# An antibody Fv against an NAD-dependent epimerase/dehydratase family protein

The target is a bacterial protein of the NAD-dependent epimerase/dehydratase family, possibly a single domain of it. The site is a polar surface of loops and helices, rich in acidic residues with several basic ones among them.

Target sequence: MSRILVTGATGKLGKTVIETLLKKMPANQIVALVRDEAKAADFKAKGVDIRFGDYDDRSSLDRAMQGAEKVLLISGGNAKNGLEQHQNVVDAAKQAGVKCMAYTSRCLKDRNTLGL

The binder is an antibody Fv with a heavy chain (HC) and a light chain (LC).

Starting design: VH: EVQLQESGPSLVKPSQTLSLTCSVTGDSVTRNYWSWIRKFPGNKLEYMGYIYHNGNTYYHPSLKSRISITRDTSKNQYYLQLNSVTTEDTATYYCARNKAYYWGQGTSVTVSS VL: DIVLTQSPATLSVTPGDSVSLSCRASQSVDDYLHWYQQKSHESPRLLIKYARNLMSGIPSRFSGSGSGTDFTLSINSVETEDFGMYFCQQGYEYPLTFGGGTKLEIK

A model of the two together, with the target as the first chain:
């Protein structure tokens, strides 16, 4: 059973990704990483696993990554230090033993070209 | 429980180097951001900079020529060095984790002849 | 640098009053706005991160709202332990900056 964690899950691209994944796999295999769980209520109602993560709080990322096999890193941060925040996610995923990561740059078609 | 404790001199003369230590328990200085923040008389706060888990540092542009933040992973400590101090560096100095989320107790430093 | 302007500078209230503290950013910081409390002789304590996310252990009478440039910290029914300084801080862009603070004091 493969668990896919999606960052930026409440952003425009992230919502589209989760909606697409819901057509292809069970909701309980999808983990949505969010900073504000209230914004993910629709996904929670559909059975998606909602986890809190703060890119400036490494411990929150370590907890969120538990049990994830794959991570889709969606470039959706608005802060000007966004590359730094993405590195924090990569580091937490490596520590948790995540075996596959993909990265997207706000374009849905770029997601699949990163291959992990 | 994570604790941060500042230590160092309370009085430093102008032109000298201010050196402070932050001792960390309950977490590792090789994880997250470890910062120095100071509060001037009059309640003005300034984010001075950090050392990140990979050893990279960030310094406020106005301090860049005089500031150094380093760490000793074996002691689980990190340090502030501020060169060529003036009376304008008189402040309460705080260490902080996760940039500015969790603060130490603070240590008052006066720069005076 | 992003300037955070807090108003009022001082807010005098009686325990039981409900209050709102303002923080205005010189440019958009999205939701990268955090609120801190500092009581006399204590270090700052994080109350709210990302505009509205209440930290564990902070009483529910505290709440935050806003995005972009205008942010509010609200305290419903102020208690005597709430008096002190309140600071906002932006995490959107370096250098990270703080507001000048609002002093909440007993009337």
């Amino acid at each position: 059973m493969s668990r896919i964690l999606v960052t930026g899950a409440t952003g425009k691209l992230g919502k589209t990704v989760i909606e697409t994944l819901l057509k292809k796999m069970p909701a309980n295999q999808i983990v949505a990483l969010v900073r504000d769980e209230a914004k993910a209520a629709d996904f929670k109602a559909k059975g998606v696993d909602i986890r809190f993560g703060d890119y400036d709080d490494r411990s929150s990322l370590d907890r969120a990554m538990q049990g994830a096999e794959k991570v889709l890193l969606i470039s959706g941060g608005n802060a000007k230090n966004g590359l730094e925040q993405h590195q924090n996610v990569v580091d937490a995923a490596k520590q948790a033993g995540v075996k596959c990561m993909a990265y997207t740059s706000r374009c849905l078609k770029d997601r699949n070209t990163l291959g992990l | 429980e994570v604790q941060l404790q500042e230590s160092g001199p309370s009085l430093v003369k102008p032109s000298q180097t201010l050196s402070l230590t932050c001792s960390v328990t309950g977490d590792s200085v090789t994880r997250n951001y470890w910062s120095w923040i100071r509060k001037f008389p009059g309640n003005k706060l300034e984010y001075m900079g950090y050392i990140y888990h990979n050893g990279n540092t960030y310094y406020h542009p106005s301090l860049k020529s005089r500031i150094s933040i380093t760490r000793d992973t074996s002691k689980n400590q990190y340090y502030l060095q501020l060169n060529s101090v003036t009376t304008e560096d008189t402040a309460t100095y705080y260490c902080a984790r996760n940039k500015a989320y969790y603060w130490g107790q603070g240590t008052s430093v006066t720069v005076s002849s | 640098d992003i300037v955070l302007t807090q108003s009022p500078a001082t807010l005098s209230v009686t325990p039981g009053d409900s209050v709102s503290l303002s923080c205005r950013a010189s440019q958009s910081v999205d939701d990268y706005l955090h609120w801190y409390q500092q009581k006399s002789h204590e270090s700052p304590r994080l109350l709210i991160k990302y505009a509205r996310n209440l930290m564990s252990g902070i009483p529910s009478r505290f709440s935050g709202s806003g995005s972009g440039t205008d942010f509010t910290l609200s305290i419903n029914s102020v208690e005597t332990e709430d008096f002190g300084m309140y600071f906002c801080q932006q995490g959107y862009e370096y250098p990270l900056t703080f507001g000048g603070g609002t002093k909440l004091e007993i009337k």

Residues are numbered sequentially along each chain, not by an antibody scheme. Binder residues carry HC or LC, and unprefixed three-letter names belong to the target. All structures and binding outcomes here are computed predictions, not laboratory measurements. Each design is made from the running best and compared with it.

## LC CDR3 and the Lys80 loop

The first design changes LC glutamate 93 to tryptophan and LC tyrosine 94 to asparagine. The glutamate forms a salt bridge with Lys80, while the tyrosine rests against Asn81 and hydrogen-bonds to Glu84. The pair is predicted to bind worse and is dropped. The complex cannot be placed reliably, so the new contacts are unknown and neither edit can be singled out.

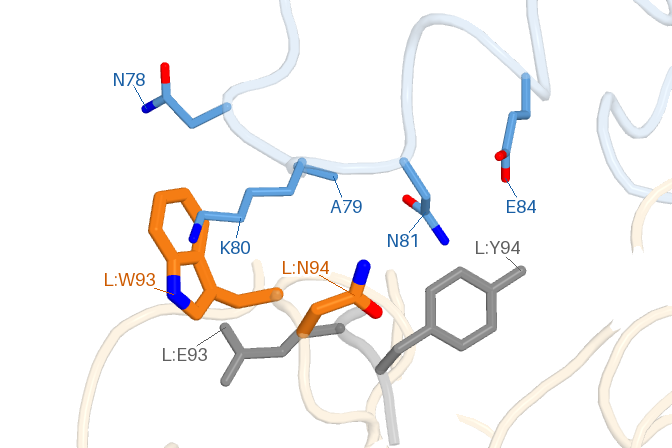
LC glutamate 93 to tryptophan and LC tyrosine 94 to asparagine near Lys80, Asn81 and Glu84, with old side chains in gray, new ones in orange and target residues in blue. These views use one predicted model apiece and draw its polar contacts as dashes; the text counts only contacts that most of the models share.

Next comes LC tyrosine 92 to arginine. The tyrosine lies along Asn78, Ala79 and Lys80, with hydrogen bonds to the backbone of Asn78 and Lys80. The design ranks about the same and is not kept. Arginine retains the bond to Asn78 but loses the packing and brings a positive charge near Lys80. New contacts between HC Tyr52 and Glu84 may compensate, although others are lost elsewhere.

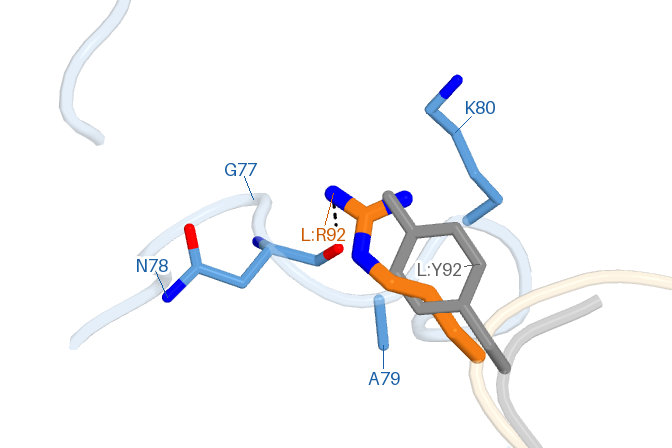
LC tyrosine 92 to arginine beside Asn78, Ala79 and Lys80.

Changing LC glutamate 93 to aspartate shortens the side chain that pairs with Lys80. The modelled interaction is essentially unchanged, and glutamate stays. Aspartate still touches Lys80 but forms no salt bridge, which suggests that this ion pair contributes little.

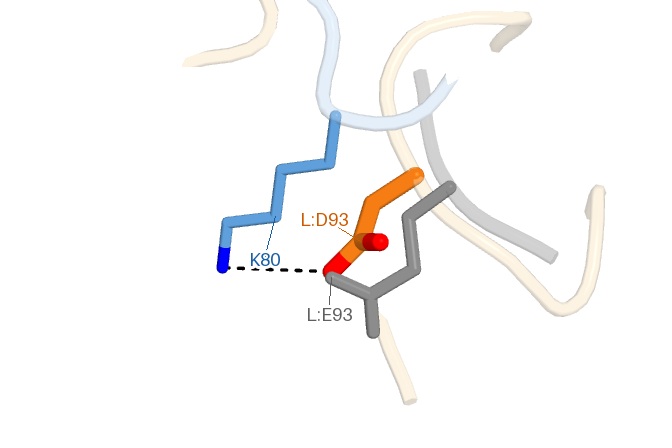
LC glutamate 93 to aspartate next to Lys80.

## LC CDR2 and the adjoining framework

LC asparagine 53 to arginine replaces a residue that hydrogen-bonds to the backbone of Arg35. This design is expected to be a far stronger binder and becomes the running best. The arginine forms a salt bridge with Glu37 and lies against Phe52. Its length and charge probably explain the gain, since it can reach both an acid and an aromatic ring that asparagine does not engage. Several HC contacts around Arg58 and Glu84 also rearrange.

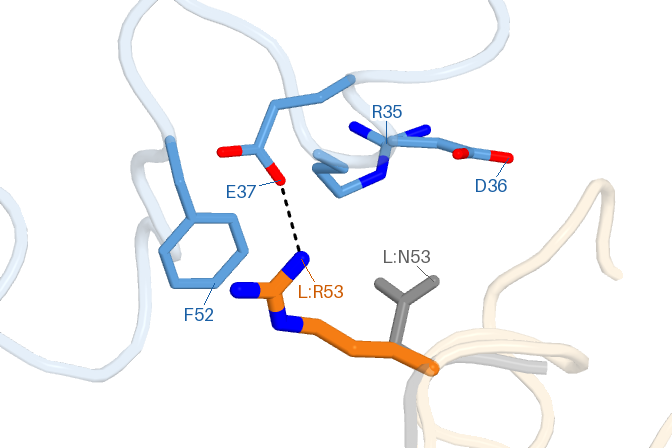
LC asparagine 53 to arginine among Arg35, Glu37 and Phe52.

In the nearby framework, LC lysine 49 to arginine alters the salt-bridge partner of Asp54. Predicted binding holds level, so lysine remains. Arginine bridges both Asp54 and Asp57 and touches Phe52, yet these additions bring no evident benefit. Either positive side chain appears sufficient here.

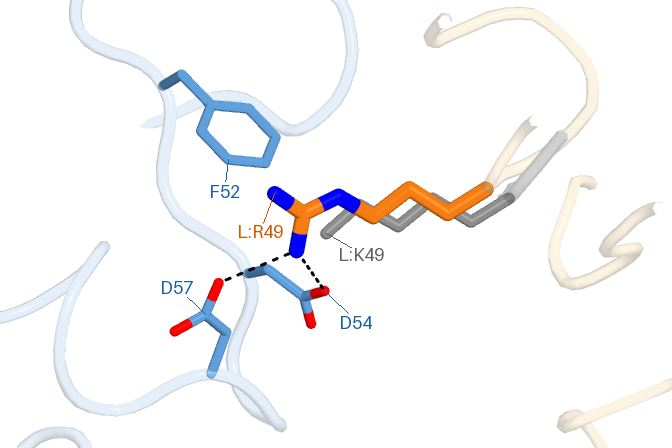
LC lysine 49 to arginine with Phe52, Asp54 and Asp57.

## HC CDR2 and CDR3

In the running best, the asparagine at HC position 98 hydrogen-bonds to the backbone of Asp56. The edit of HC asparagine 98 to isoleucine is expected to help, and it is carried forward. Isoleucine gives up the hydrogen bond and fits against Asp56 and Asp57. Although both are acidic, a branched nonpolar side chain can cover their carbon atoms, and this close fit may be worth more than the polar contact.

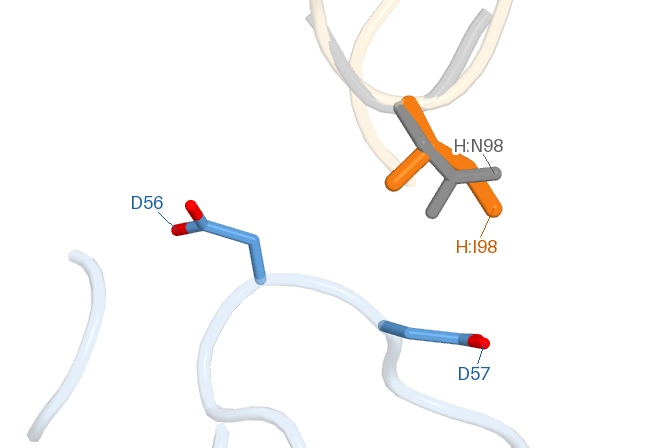
HC asparagine 98 to isoleucine beside Asp56 and Asp57.

HC tyrosine 50 to glutamine removes a ring that sits against Glu84 and hydrogen-bonds to it. The result ranks level with the running best, which is retained. Glutamine makes only marginal contact with Glu84. LC Tyr94 now touches that residue and HC Arg31 pairs with Asp62, so the loss may be absorbed elsewhere.

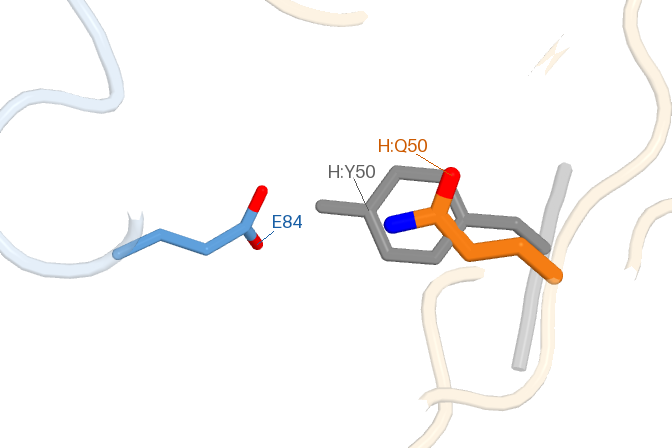
HC tyrosine 50 to glutamine near Glu84.

The following design combines HC isoleucine 98 to lysine with HC lysine 99 to histidine. The isoleucine contacts Asp56 and Asp57, and the original lysine forms a salt bridge with Asp56 and a hydrogen bond with Asn81. The modelled interaction gets much weaker, and both edits are discarded. HC Lys98 gains a salt bridge with Asp57 but leaves Asp56, while HC His99 touches Asp56 without an ion pair. Poorer engagement of Asp56 is a plausible cause, though the two effects cannot be separated.

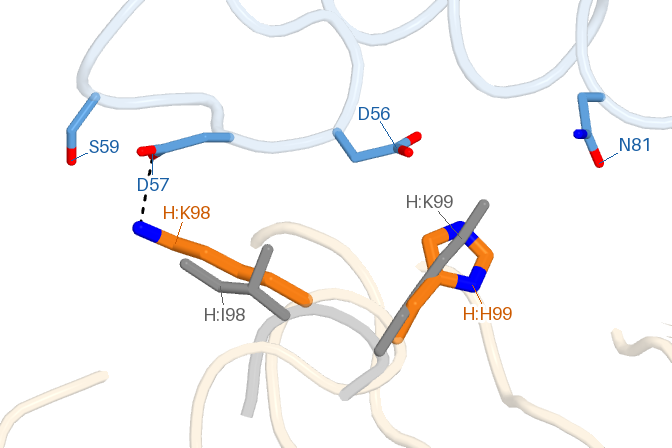
HC isoleucine 98 to lysine and HC lysine 99 to histidine around Asp56, Asp57 and Asn81.

HC tyrosine 52 to glutamine edits a residue that lies across Glu84 and Asn88, hydrogen-bonding to the backbone of the former and to the latter. It is expected neither to help nor to hurt, and it is set aside. Glutamine keeps only the bond to Asn88. The tyrosine's other contacts seem dispensable, or are offset by small shifts elsewhere.

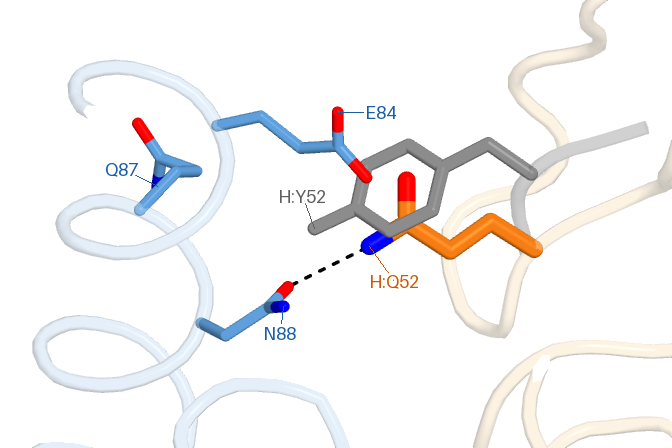
HC tyrosine 52 to glutamine facing Glu84, Gln87 and Asn88.

## Both chains across the acidic surface

One design makes the same substitution in each chain: HC tyrosine 52 to phenylalanine and LC tyrosine 50 to phenylalanine. The HC tyrosine contacts Glu84 and Asn88 as just described, while the LC tyrosine lies against Arg35 and Asp54 and hydrogen-bonds to Asp54. The design is predicted to bind better and takes over as the running best.

Both rings lose their hydrogen bonds but widen their contact, with HC Phe52 adding Gln87 and LC Phe50 adding the target's Phe52. Elsewhere, HC Tyr33 gains a hydrogen bond to Asp56, and LC Asp31 a salt bridge with Lys39. Removing the hydroxyls may let the rings settle more closely, but the gain can be assigned only to the pair.

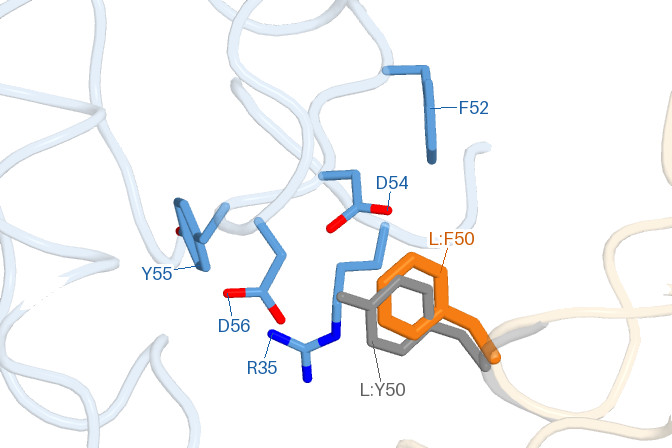
LC tyrosine 50 to phenylalanine among Arg35, Phe52 and Asp54.

HC isoleucine 98 to asparagine restores the starting residue where isoleucine meets Asp56 and Asp57. The design ranks worse, so isoleucine stays. Asparagine now scarcely reaches either aspartate. Isoleucine is thus preferred in two different backgrounds, which supports the idea that filling this space matters.

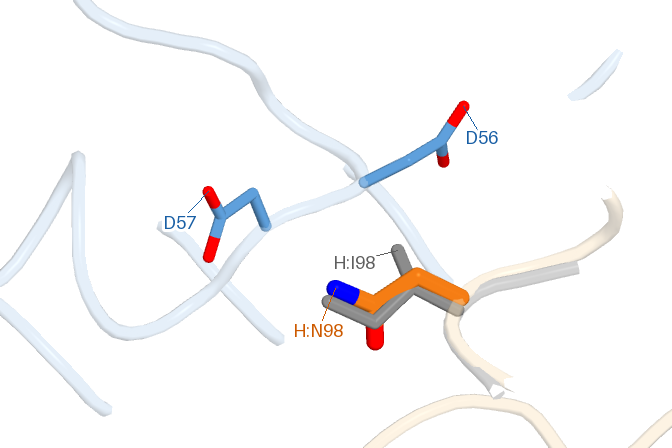
HC isoleucine 98 to asparagine beside Asp56 and Asp57.

The next edits are HC tyrosine 50 to tryptophan and HC tyrosine 101 to phenylalanine. These tyrosines touch and hydrogen-bond to Glu84 and Asp54, respectively. A much weaker binder is expected, and the pair is rejected. Tryptophan still contacts Glu84 without the hydrogen bond, while phenylalanine nearly loses touch with Asp54. Because glutamine is tolerated at HC position 50, the lost bond to Glu84 is unlikely to be the whole explanation. The bulk of tryptophan, the missing hydroxyl at HC position 101, or both may be responsible.

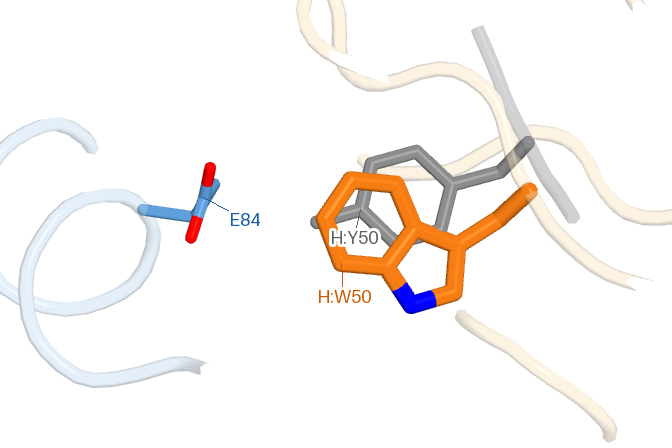
HC tyrosine 50 to tryptophan next to Glu84.

HC isoleucine 98 to alanine is then paired with LC arginine 53 to asparagine. The isoleucine covers Asp56 and Asp57, and the arginine engages Glu37 and Phe52. Together the edits are expected to hurt greatly, and neither is kept. Alanine touches only Asp57, and asparagine returns to the backbone of Arg35. HC Tyr33 also loses its bond to Asp56. The result agrees with the single edits at these positions, but it does not show how the loss is divided.

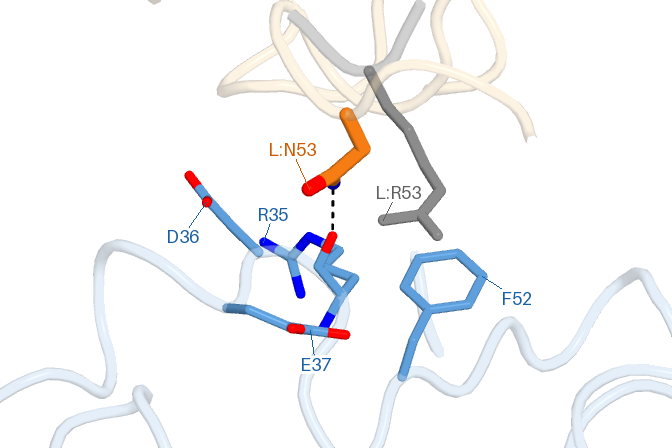
LC arginine 53 to asparagine among Arg35, Glu37 and Phe52.

## The Arg35 side of the interface

LC aspartate 30 to serine removes an acid that forms a salt bridge with Arg35 in the running best. The prediction shows no real change, and aspartate is retained. Serine only grazes Arg35. The neighbouring LC Asp31 also pairs with that arginine, which may make the bridge redundant.

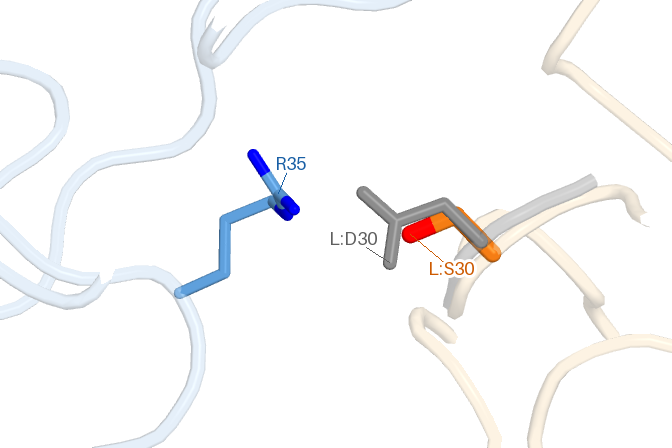
LC aspartate 30 to serine near Arg35.

Another design joins HC lysine 99 to arginine with LC phenylalanine 50 to tyrosine. The lysine forms a salt bridge with Asp56, and the ring contacts Arg35, Phe52 and Asp54. The modelled interaction gets weaker, leaving the running best in place. Arginine preserves the lysine's contacts, whereas tyrosine regains the hydrogen bond to Asp54 and loses contact with Phe52. That trade is the more visible change, but a cost from the larger arginine cannot be excluded.

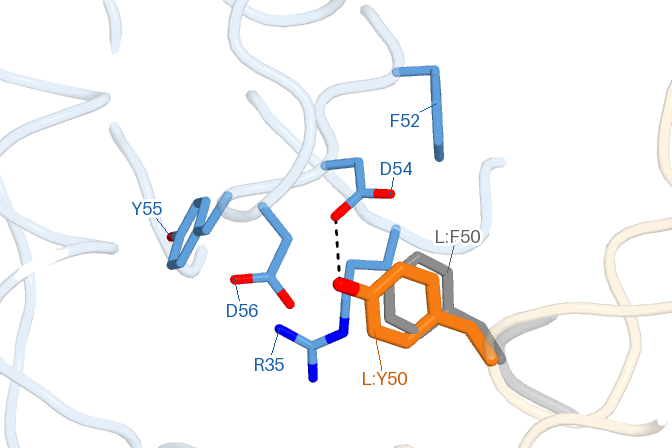
LC phenylalanine 50 to tyrosine with Arg35, Phe52 and Asp54.

LC phenylalanine 50 to tyrosine also appears alongside LC arginine 53 to asparagine. Both outgoing residues touch Phe52, with the ring also meeting Arg35 and Asp54 and the arginine pairing with Glu37. This design is predicted to bind worse and is not adopted. The replacements hydrogen-bond to Asp54 and the Arg35 backbone, but neither touches Phe52. The Glu37 salt bridge disappears, as does the one between LC Asp31 and Lys39. The restored hydrogen bonds apparently do not make up for these losses.

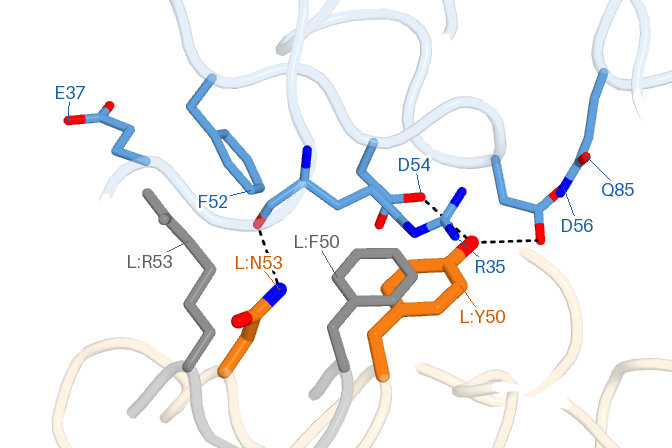
LC phenylalanine 50 to tyrosine and LC arginine 53 to asparagine around Arg35, Glu37, Phe52 and Asp54.

## The complete interface

The best design overall carries LC asparagine 53 to arginine, HC asparagine 98 to isoleucine, HC tyrosine 52 to phenylalanine and LC tyrosine 50 to phenylalanine. It is predicted to bind far better than the starting design, and its interface is modelled with confidence.

Final design: VH: EVQLQESGPSLVKPSQTLSLTCSVTGDSVTRNYWSWIRKFPGNKLEYMGYIFHNGNTYYHPSLKSRISITRDTSKNQYYLQLNSVTTEDTATYYCARIKAYYWGQGTSVTVSS VL: DIVLTQSPATLSVTPGDSVSLSCRASQSVDDYLHWYQQKSHESPRLLIKFARRLMSGIPSRFSGSGSGTDFTLSINSVETEDFGMYFCQQGYEYPLTFGGGTKLEIK

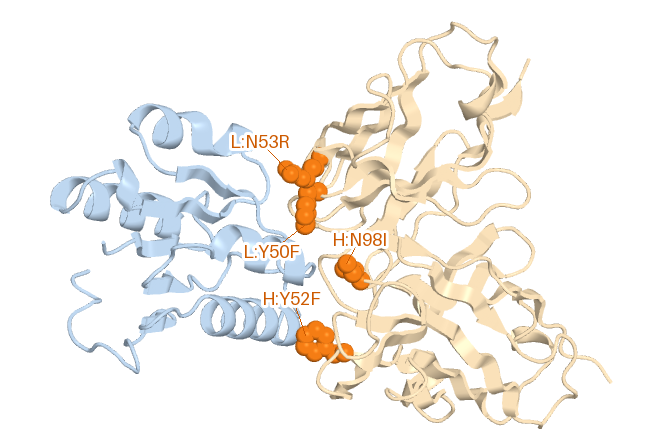
The final complex, with the target in pale blue, the binder in pale orange and the side chains that differ from the start as orange spheres.

The predictions most clearly favor a long, positive side chain at LC position 53, reaching Glu37 and Phe52, and a branched nonpolar one at HC position 98, fitted against Asp56 and Asp57. They also favor phenylalanine at LC position 50 and HC position 52, taken as a pair, facing the Arg35, Phe52 and Asp54 patch and the Glu84 to Asn88 helix, respectively. HC Lys99 on Asp56, HC Tyr101 on Asp54 and LC Tyr94 on Asn81 are worth preserving, although each is tested only alongside another edit.

The computed results are more tolerant of the single edits tried at LC positions 30, 49, 92 and 93, and of glutamine at HC position 50. They argue against asparagine at LC position 53 or HC position 98, and against the paired changes that put tryptophan at LC position 93 or HC position 50. On this charged surface, an added salt bridge or hydrogen bond does not reliably improve predicted binding, and the favored edits are those that also extend close side-chain contact.